Mutating a nanobody against a bacterial heavy metal transport/detoxification protein

Target, the heavy metal transport/detoxification protein: MNQVTFNIEGMHCEACARTIRALLETEPGVKSVDVSFDPGTARILFDPNAANEARLKSRIEKPGYRVVDRAERP

Binder, the starting nanobody: QVQLVESGGGLVQAGDSLRLSCAASGRFSSPLWIGWFRQAPGKERERVASIILIIDLTDYADSVKGRFTISRDNAKRTLYLQMNTLKPEDTAVYYCAALLQDFSMYWGQGTQVTVSS

Modelled complex:
Amino acid sequence: MNQVTFNIEGMHCEACARTIRALLETEPGVKSVDVSFDPGTARILFDPNAANEARLKSRIEKPGYRVVDRAERP
Amino acid sequence: QVQLVESGGGLVQAGDSLRLSCAASGRFSSPLWIGWFRQAPGKERERVASIILIIDLTDYADSVKGRFTISRDNAKRTLYLQMNTLKPEDTAVYYCAALLQDFSMYWGQGTQVTVSS
């Protein structure tokens, strides 16, 4: 199991958080999603054999939300 | 193949209302997400309003909350954006967009909205 935390720009309300959660939960291999809108973060636990960080990021960004990565993983 | 066609743009005065329509045609199954974007001259395209269909939840950019309303008519396969209390800063090309279940993204051609003071 892998975990990633994204910082998400423009997520200021519960509706935004619920939208992002729903988008992420449609990805096969996602086990849990914890989304906060103050501050705007999404923490995802996923199976790396079925999902990956790039697909998860794309699911957020295609509908017009912006993922702001703080740093690449060491 | 899916086509999205916007209509209803034009030139209006500040404080006016305008309703945009987006008609979908072709072999168009239920989308995952549908919405409106806009792009003003010299700016990046921004999300304006959206619906995530599996939970029927609407979401708005902060700059339009309380003034704009997104809605849809499934029978007519049409998406609407009701824009009230328009401001000059709302001047942009407005695009309709749909994200399908396979995560393919489709865009309309855009419709110009110009708001004069």
């Amino acid at each position: 199991m892998n975990q990633v935390t994204f910082n998400i720009e423009g997520m200021h309300c519960e509706a935004c958080a619920r939208t992002i959660r729903a988008l992420l939960e449609t990805e096969p291999g996602v086990k849990s999603v914890d989304v906060s809108f103050d501050p705007g973060t999404a923490r995802i636990l996923f199976d790396p054999n079925a999902a990956n960080e790039a697909r998860l990021k794309s699911r957020i960004e295609k509908p017009g939300y912006r993922v702001v990565d703080r740093a690449e993983r060491p | 193949q899916v086509q999205l066609v916007e209509s209803g743009g034009g030139l209006v005065q500040a404080g006016d209302s305008l309703r945009l329509s987006c008609a979908a045609s072709g072999r168009f199954s239920s989308p995952l997400w549908i919405g409106w974007f806009r792009q003003a001259p010299g700016k990046e395209r921004e999300r304006v309003a959206s619906i995530i269909l599996i939970i029927d939840l609407t979401d708005y950019a902060d700059s339009v909350k309380g003034r704009f309303t997104i809605s849809r008519d499934n029978a007519k396969r049409t998406l609407y954006l009701q824009m009230n209390t328009l401001k000059p800063e709302d001047t942009a090309v407005y695009y309709c967009a749909a994200l399908l279940q396979d995560f393919s993204m489709y865009w309309g051609q855009g419709t110009q909205v110009t708001v004069s003071s």

The site spanned two helical stretches of the target, Ala15 to Thr26 and Arg55 to Lys62, and nearby loop residues including Pro63 to Arg66. Numbering runs sequentially along each chain, not by an antibody scheme. All structures and binding outcomes were computed, not measured. Each round mutated the working design, the best binder up to that point.

1. Aspartate 59 to tyrosine changed a CDR2 residue that lay against target Cys16 and hydrogen-bonded to target Tyr65. Predicted affinity fell, and the mutation was dropped. The variant could not be placed reliably on the target, so a poor fit for the larger ring was only a guess.

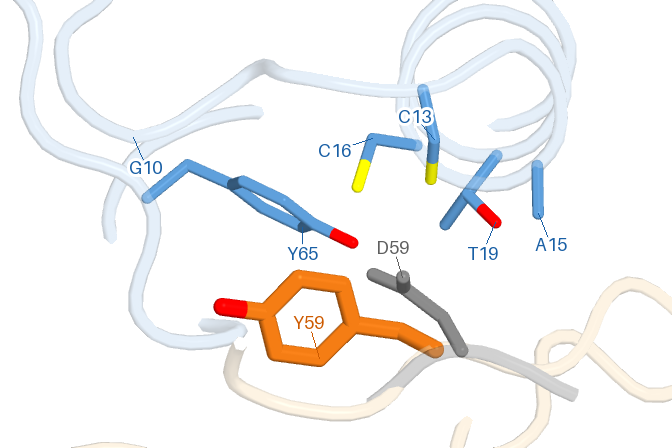
Aspartate 59 to tyrosine, overlaid on the earlier pose, with the old side chain gray, the new one orange and target residues, including Cys16 and Tyr65, blue. The close-ups each come from a single predicted structure, whose polar contacts are dashed; a bond that most other predictions lack is treated as absent in the text.

2. Isoleucine 55 to valine in CDR2 came with leucine 99 to isoleucine in CDR3. Ile55 had grazed target Arg18 and Ala22, and Leu99 target Lys62 and Pro63. The variant was predicted to bind more strongly and became the working design. Val55 made no lasting contact, Ile99 settled against Lys62 and Pro63, and binder Arg47 gained a hydrogen bond to the backbone of target Gly10. Closer packing may have helped, but neither mutation was tested alone.

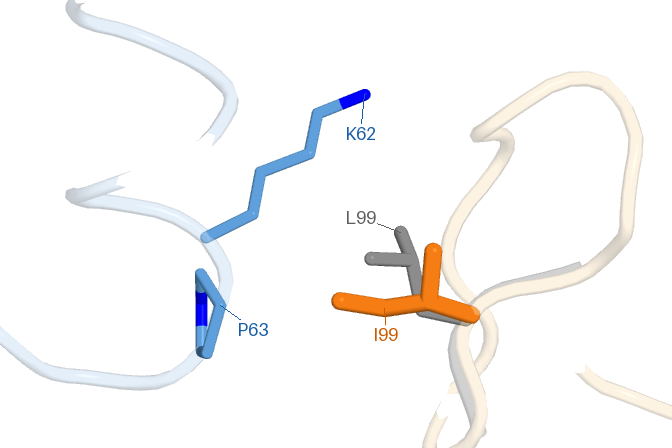
Leucine 99 to isoleucine, beside target Lys62 and Pro63.

3. Aspartate 59 to asparagine joined phenylalanine 103 to tyrosine and serine 104 to threonine, both in CDR3. Asp59 had contacted target Ala15, Cys16 and Tyr65, Phe103 had rested on target Leu23, Arg59 and Lys62, and Ser104 had brushed that lysine. Relative to the working design, this was a far poorer predicted binder and was discarded. No dependable structure emerged to show why.

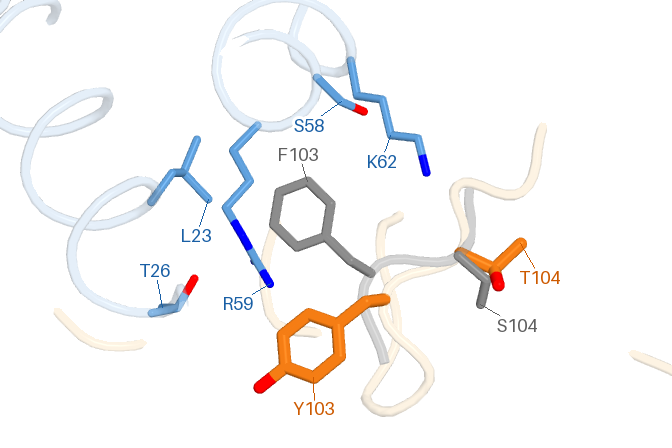
Phenylalanine 103 to tyrosine and serine 104 to threonine, overlaid on the earlier pose near target Arg59 and Lys62.

4. Leucine 57 to isoleucine altered a CDR2 contact with target Ala15 and Arg18, while phenylalanine 103 to aspartate removed the ring lying on target Leu23, Arg59 and Lys62. The computed verdict was an improved binder, and both mutations were kept. Ile57 retained only Arg18, but Asp103 formed salt bridges with target Arg55, Arg59 and Lys62 and a hydrogen bond to target Ser58. A carboxylate plausibly suited this basic patch, although the gain belonged to the pair.

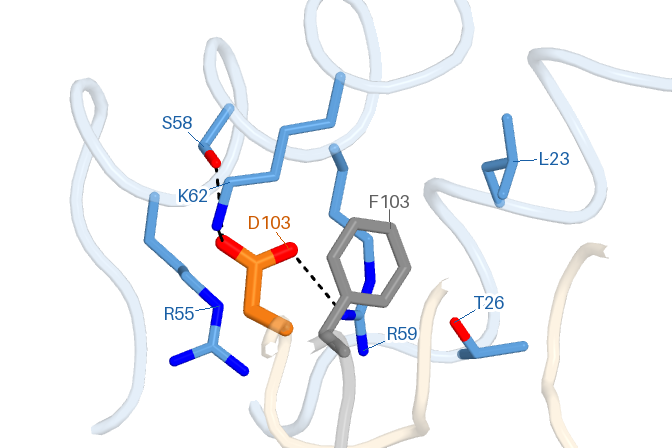
Phenylalanine 103 to aspartate, among target Arg55, Ser58, Arg59 and Lys62.

5. Aspartate 59 to leucine removed a hydrogen-bonding partner of target Tyr65, and methionine 105 to tryptophan enlarged a CDR3 residue touching target Lys62. Binding, as modelled, was greatly reduced, and neither was kept. Without a trustworthy pose, the cause stayed unclear.

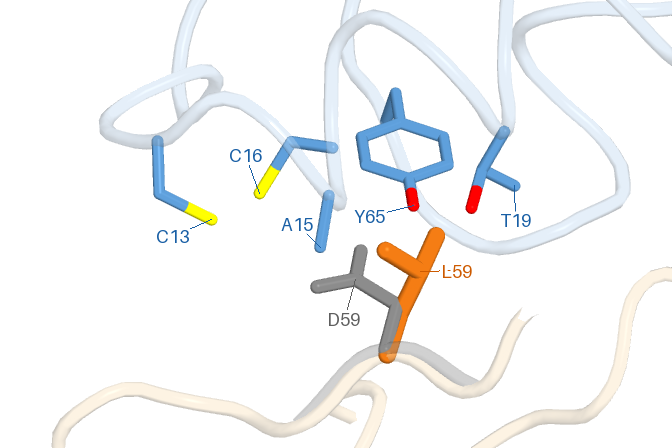
Aspartate 59 to leucine, overlaid on the earlier pose near target Cys16 and Tyr65.

6. Valine 55 to arginine, at a glancing contact with target Ala22, accompanied aspartate 59 to valine, facing target Ala15, Cys16 and Tyr65. Predicted affinity declined, and the working design stood. Arg55 formed a salt bridge with target Glu25, but Val59 lacked the bond to Tyr65, and binder Asp103 lost its bridge to target Arg55. The losses apparently outweighed the new charge pair.

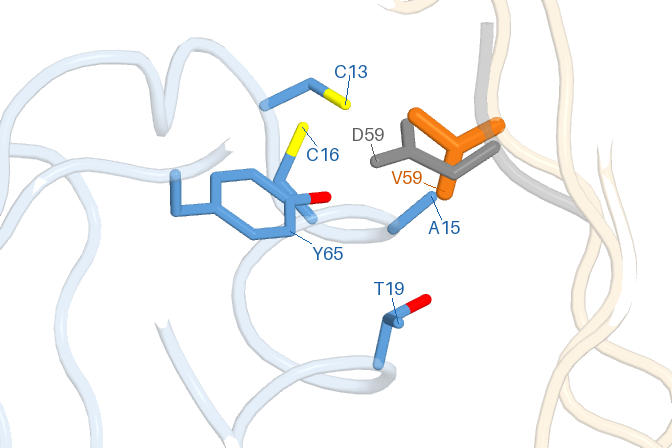
Aspartate 59 to valine, beside target Ala15, Cys16 and Tyr65.

7. Isoleucine 57 to phenylalanine, aspartate 59 to glycine and isoleucine 99 to leucine came together. Ile57 had touched target Arg18, Asp59 had bonded to target Tyr65, and Ile99 had met target Lys62 and Pro63. The variant was expected to bind much less strongly and was set aside. Phe57 added target Ala15 and Leu99 kept the same partners, but Gly59 held no stable contact, a likely contributor to the decline.

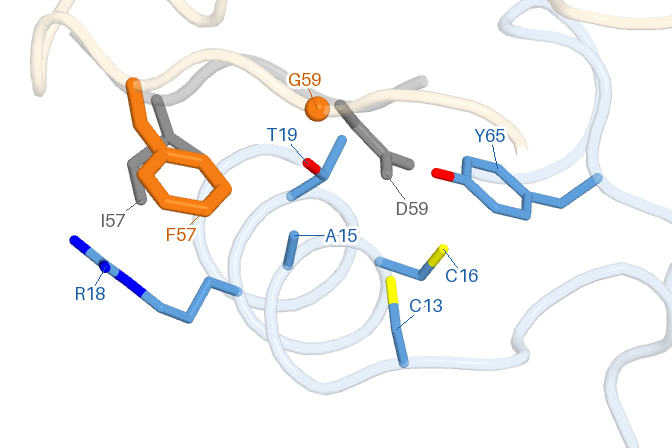
Isoleucine 57 to phenylalanine and aspartate 59 to glycine, near target Ala15, Arg18 and Tyr65.

8. Aspartate 59 to tryptophan, opposite target Tyr65, was paired with glutamine 101 to tyrosine in CDR3. Gln101 had hydrogen-bonded to target Thr26 and Arg59. The pair made a poorer predicted binder than the working design and was dropped. Tyr101 leaned on Thr26 and Trp59 on target Ala15 and Cys16, but the Tyr65 bond vanished, as did the bridge from binder Asp103 to target Arg59. Bulk seemingly could not replace those polar contacts.

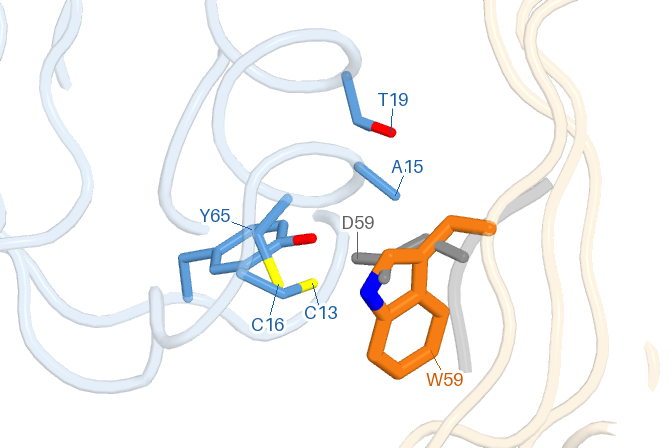
Aspartate 59 to tryptophan, beside target Ala15, Cys16 and Tyr65.

9. Aspartate 59 to tryptophan, aspartate 103 to serine and methionine 105 to isoleucine replaced residues contacting the target's Tyr65, basic patch and Lys62, respectively. The computed verdict was a severely impaired binder, which was not kept. Losing both carboxylates was a plausible cause, but the pose was too uncertain to tell.

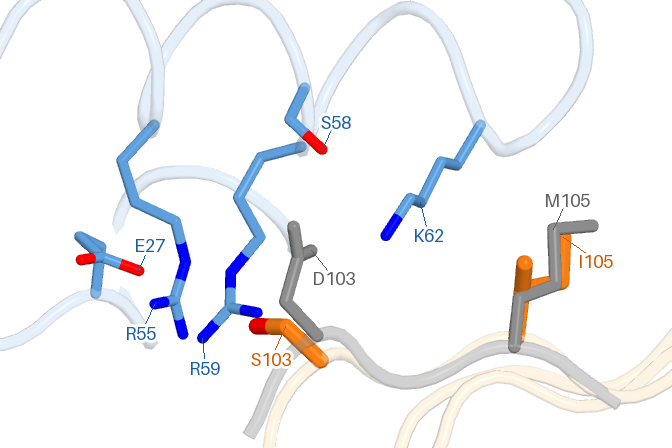
Aspartate 103 to serine and methionine 105 to isoleucine, overlaid on the earlier pose near target Arg55, Arg59 and Lys62.

10. Aspartate 59 to tyrosine, facing target Ala15, Cys16 and Tyr65, was combined with isoleucine 99 to valine, facing target Lys62 and Pro63. Modelled binding dropped sharply, and both were discarded. Of those partners, Tyr59 kept only Cys16 and Val99 only Lys62, suggesting that the interface had thinned in two places.

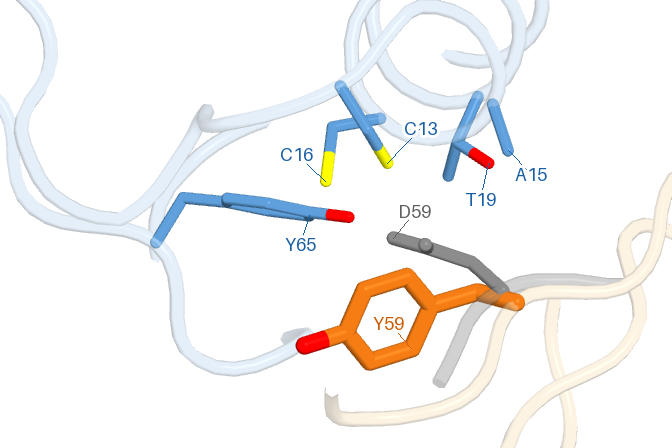
Aspartate 59 to tyrosine, beside target Ala15, Cys16 and Tyr65.

11. Isoleucine 99 to leucine, on its own, restored the starting residue against target Lys62 and Pro63. Predicted affinity improved, and the mutation was carried forward. Leu99 touched the same two residues, so the contacts did not explain the gain. The result did suggest that this mutation had not caused the loss in round 7.

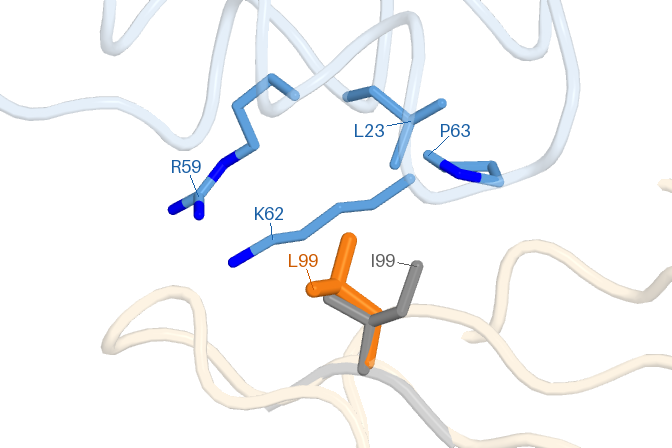
Isoleucine 99 to leucine, near target Lys62 and Pro63.

12. Leucine 32 to aspartate in CDR1 came with leucine 100 to phenylalanine in CDR3. Leu32 had rested on target Leu23, Thr26 and Arg59, and Leu100 had skimmed that arginine. The variant was predicted to bind about as strongly and was not adopted. Asp32 formed a salt bridge with target Arg59, to which the Phe100 backbone also hydrogen-bonded. New polar contacts may have offset the lost packing.

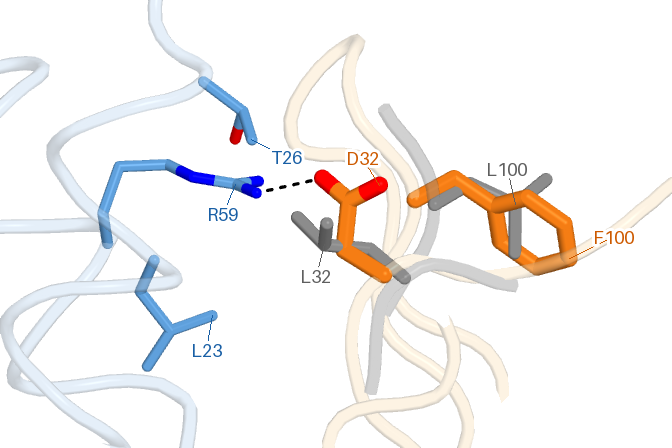
Leucine 32 to aspartate and leucine 100 to phenylalanine, near target Leu23, Thr26 and Arg59.

13. Aspartate 59 to valine removed the carboxylate at target Tyr65, while aspartate 103 to glutamate lengthened the side chain bridging target Arg55, Arg59 and Lys62. Compared with the working design, the variant was a far poorer predicted binder and was dropped. It had no reliable pose, and the glutamate's own effect remained unknown.

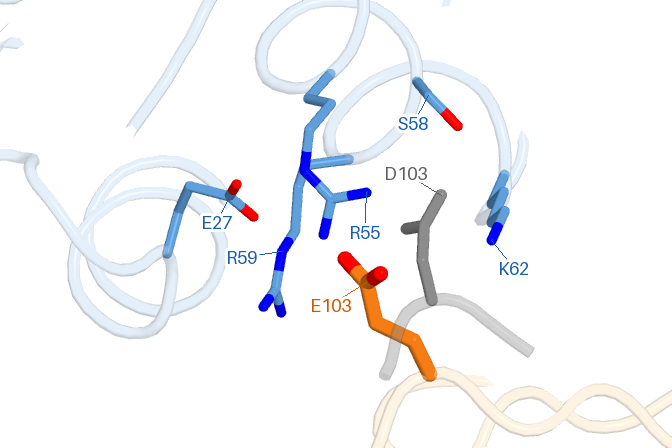
Aspartate 103 to glutamate, overlaid on the earlier pose near target Arg55, Arg59 and Lys62.

14. Isoleucine 52 to serine and isoleucine 54 to threonine made CDR2 more polar. Ile52 had covered target Thr19, Ala22 and Leu23, while Ile54 had just reached target Ala22 and Thr26. The computed verdict was an impaired binder, and both isoleucines stayed. Thr54 kept its faint contacts, but Ser52 merely grazed Thr19 and Ala22, pointing to lost hydrophobic packing.

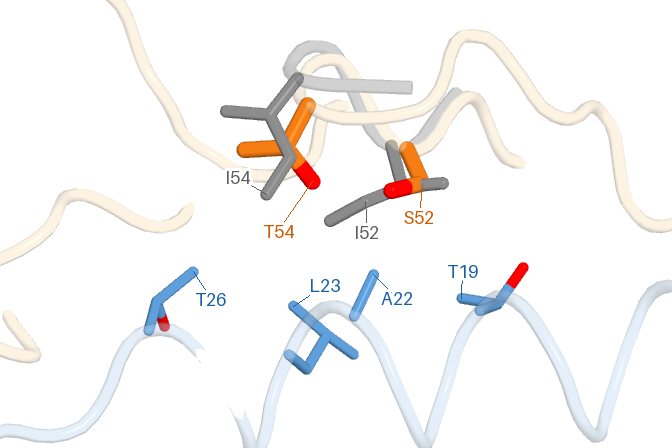
Isoleucine 52 to serine and isoleucine 54 to threonine, near target Thr19, Ala22, Leu23 and Thr26.

15. Phenylalanine 28 to threonine and leucine 32 to isoleucine, both in CDR1, joined leucine 99 to tyrosine. Phe28 had no persistent contact, Leu32 had touched target Leu23, Thr26 and Arg59, and Leu99 target Lys62 and Pro63. Modelled binding improved, and all three entered the working design. Thr28 made no lasting contact and Ile32 released Leu23. Tyr99 kept both partners and added target Leu23 and Arg59, hydrogen-bonding to the latter. A ring spanning both helices probably helped, though its share was not isolated.

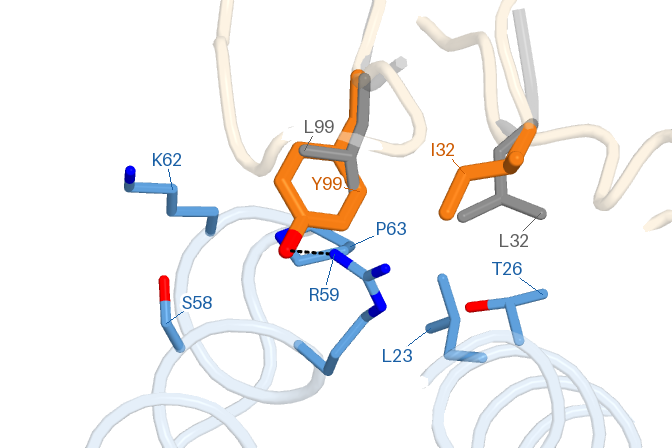
Leucine 99 to tyrosine and leucine 32 to isoleucine, among target Leu23, Thr26, Arg59, Lys62 and Pro63.

16. Isoleucine 32 to valine and tryptophan 33 to valine shrank two CDR1 residues, the first touching target Thr26 and Arg59, the second target Leu23 and Pro63. Predicted affinity fell steeply, and neither was kept. Val32 lost Thr26, Val33 lost Leu23, and binder Ile52 and Asp59 also shed contacts. The short side chains probably left the interface underfilled.

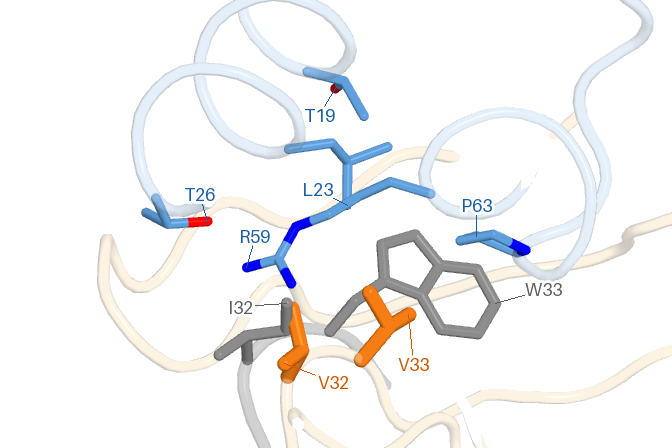
Isoleucine 32 to valine and tryptophan 33 to valine, near target Leu23, Thr26, Arg59 and Pro63.

17. Tryptophan 33 to phenylalanine, against target Leu23 and Pro63, came with serine 50 to aspartate in CDR2 and aspartate 102 to tyrosine in CDR3. Ser50 had brushed target Tyr65, and Asp102 target Arg55. The variant was expected to bind far less strongly and was discarded. Its placement was too uncertain to reveal the cause.

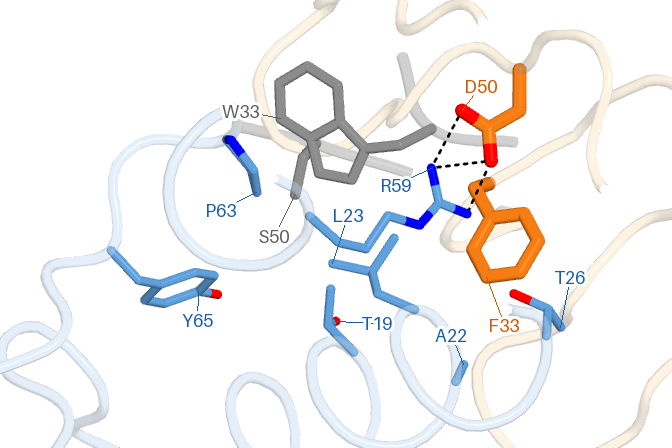
Tryptophan 33 to phenylalanine and serine 50 to aspartate, overlaid on the earlier pose near target Leu23, Pro63 and Tyr65.

18. Isoleucine 52 to asparagine put an amide where a hydrocarbon had met target Thr19, Ala22 and Leu23. Relative to the working design, it made a poorer predicted binder and was dropped. Asn52 hydrogen-bonded to the Thr19 backbone but lost Ala22 and Leu23. As with serine, a polar group seemed ill suited to this largely nonpolar surface.

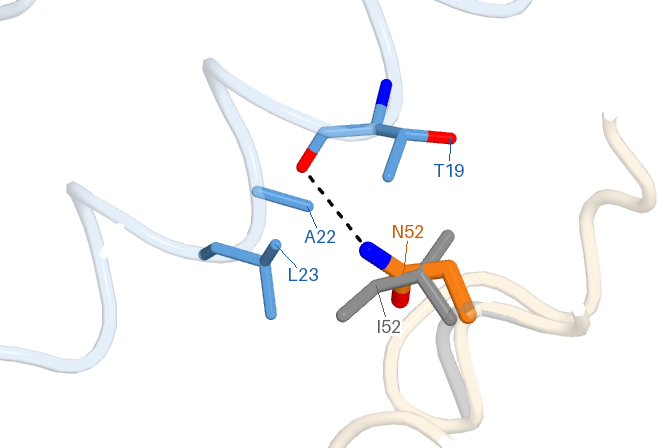
Isoleucine 52 to asparagine, beside target Thr19, Ala22 and Leu23.

The best design came from round 15 and was predicted to bind far better than the start. It differed by Thr28, Ile32, Val55, Ile57, Tyr99 and Asp103.

Final sequence: QVQLVESGGGLVQAGDSLRLSCAASGRTSSPIWIGWFRQAPGKERERVASIILIVDITDYADSVKGRFTISRDNAKRTLYLQMNTLKPEDTAVYYCAAYLQDDSMYWGQGTQVTVSS

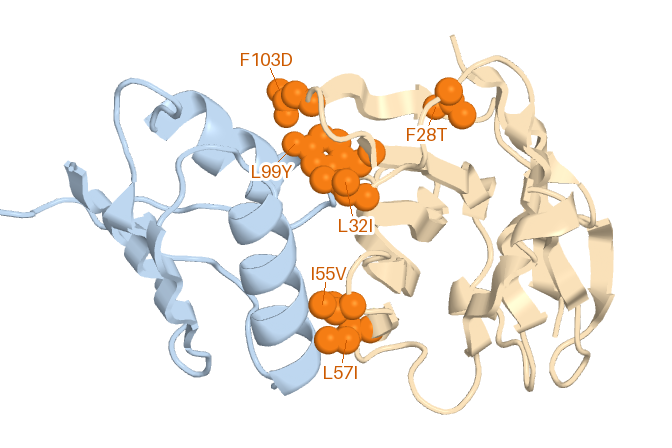
The final complex, with the target pale blue, the binder pale orange and side chains that differ from the start as orange spheres.

The predictions favored a binder with two acidic anchors flanking a hydrophobic center. Asp103 met target Arg55, Arg59 and Lys62, while Asp59 hydrogen-bonded to target Tyr65. Between them, the favored binder residues were a nonpolar Ile52 on target Thr19, Ala22 and Leu23, and the large aromatics Trp33 and Tyr99 across target Leu23 and Pro63. On the binder, the predictions argued against polar residues at 52, against shrinking 32 and 33 together, and against replacing Asp59. Every variant lacking that aspartate fared worse, although only one changed it alone.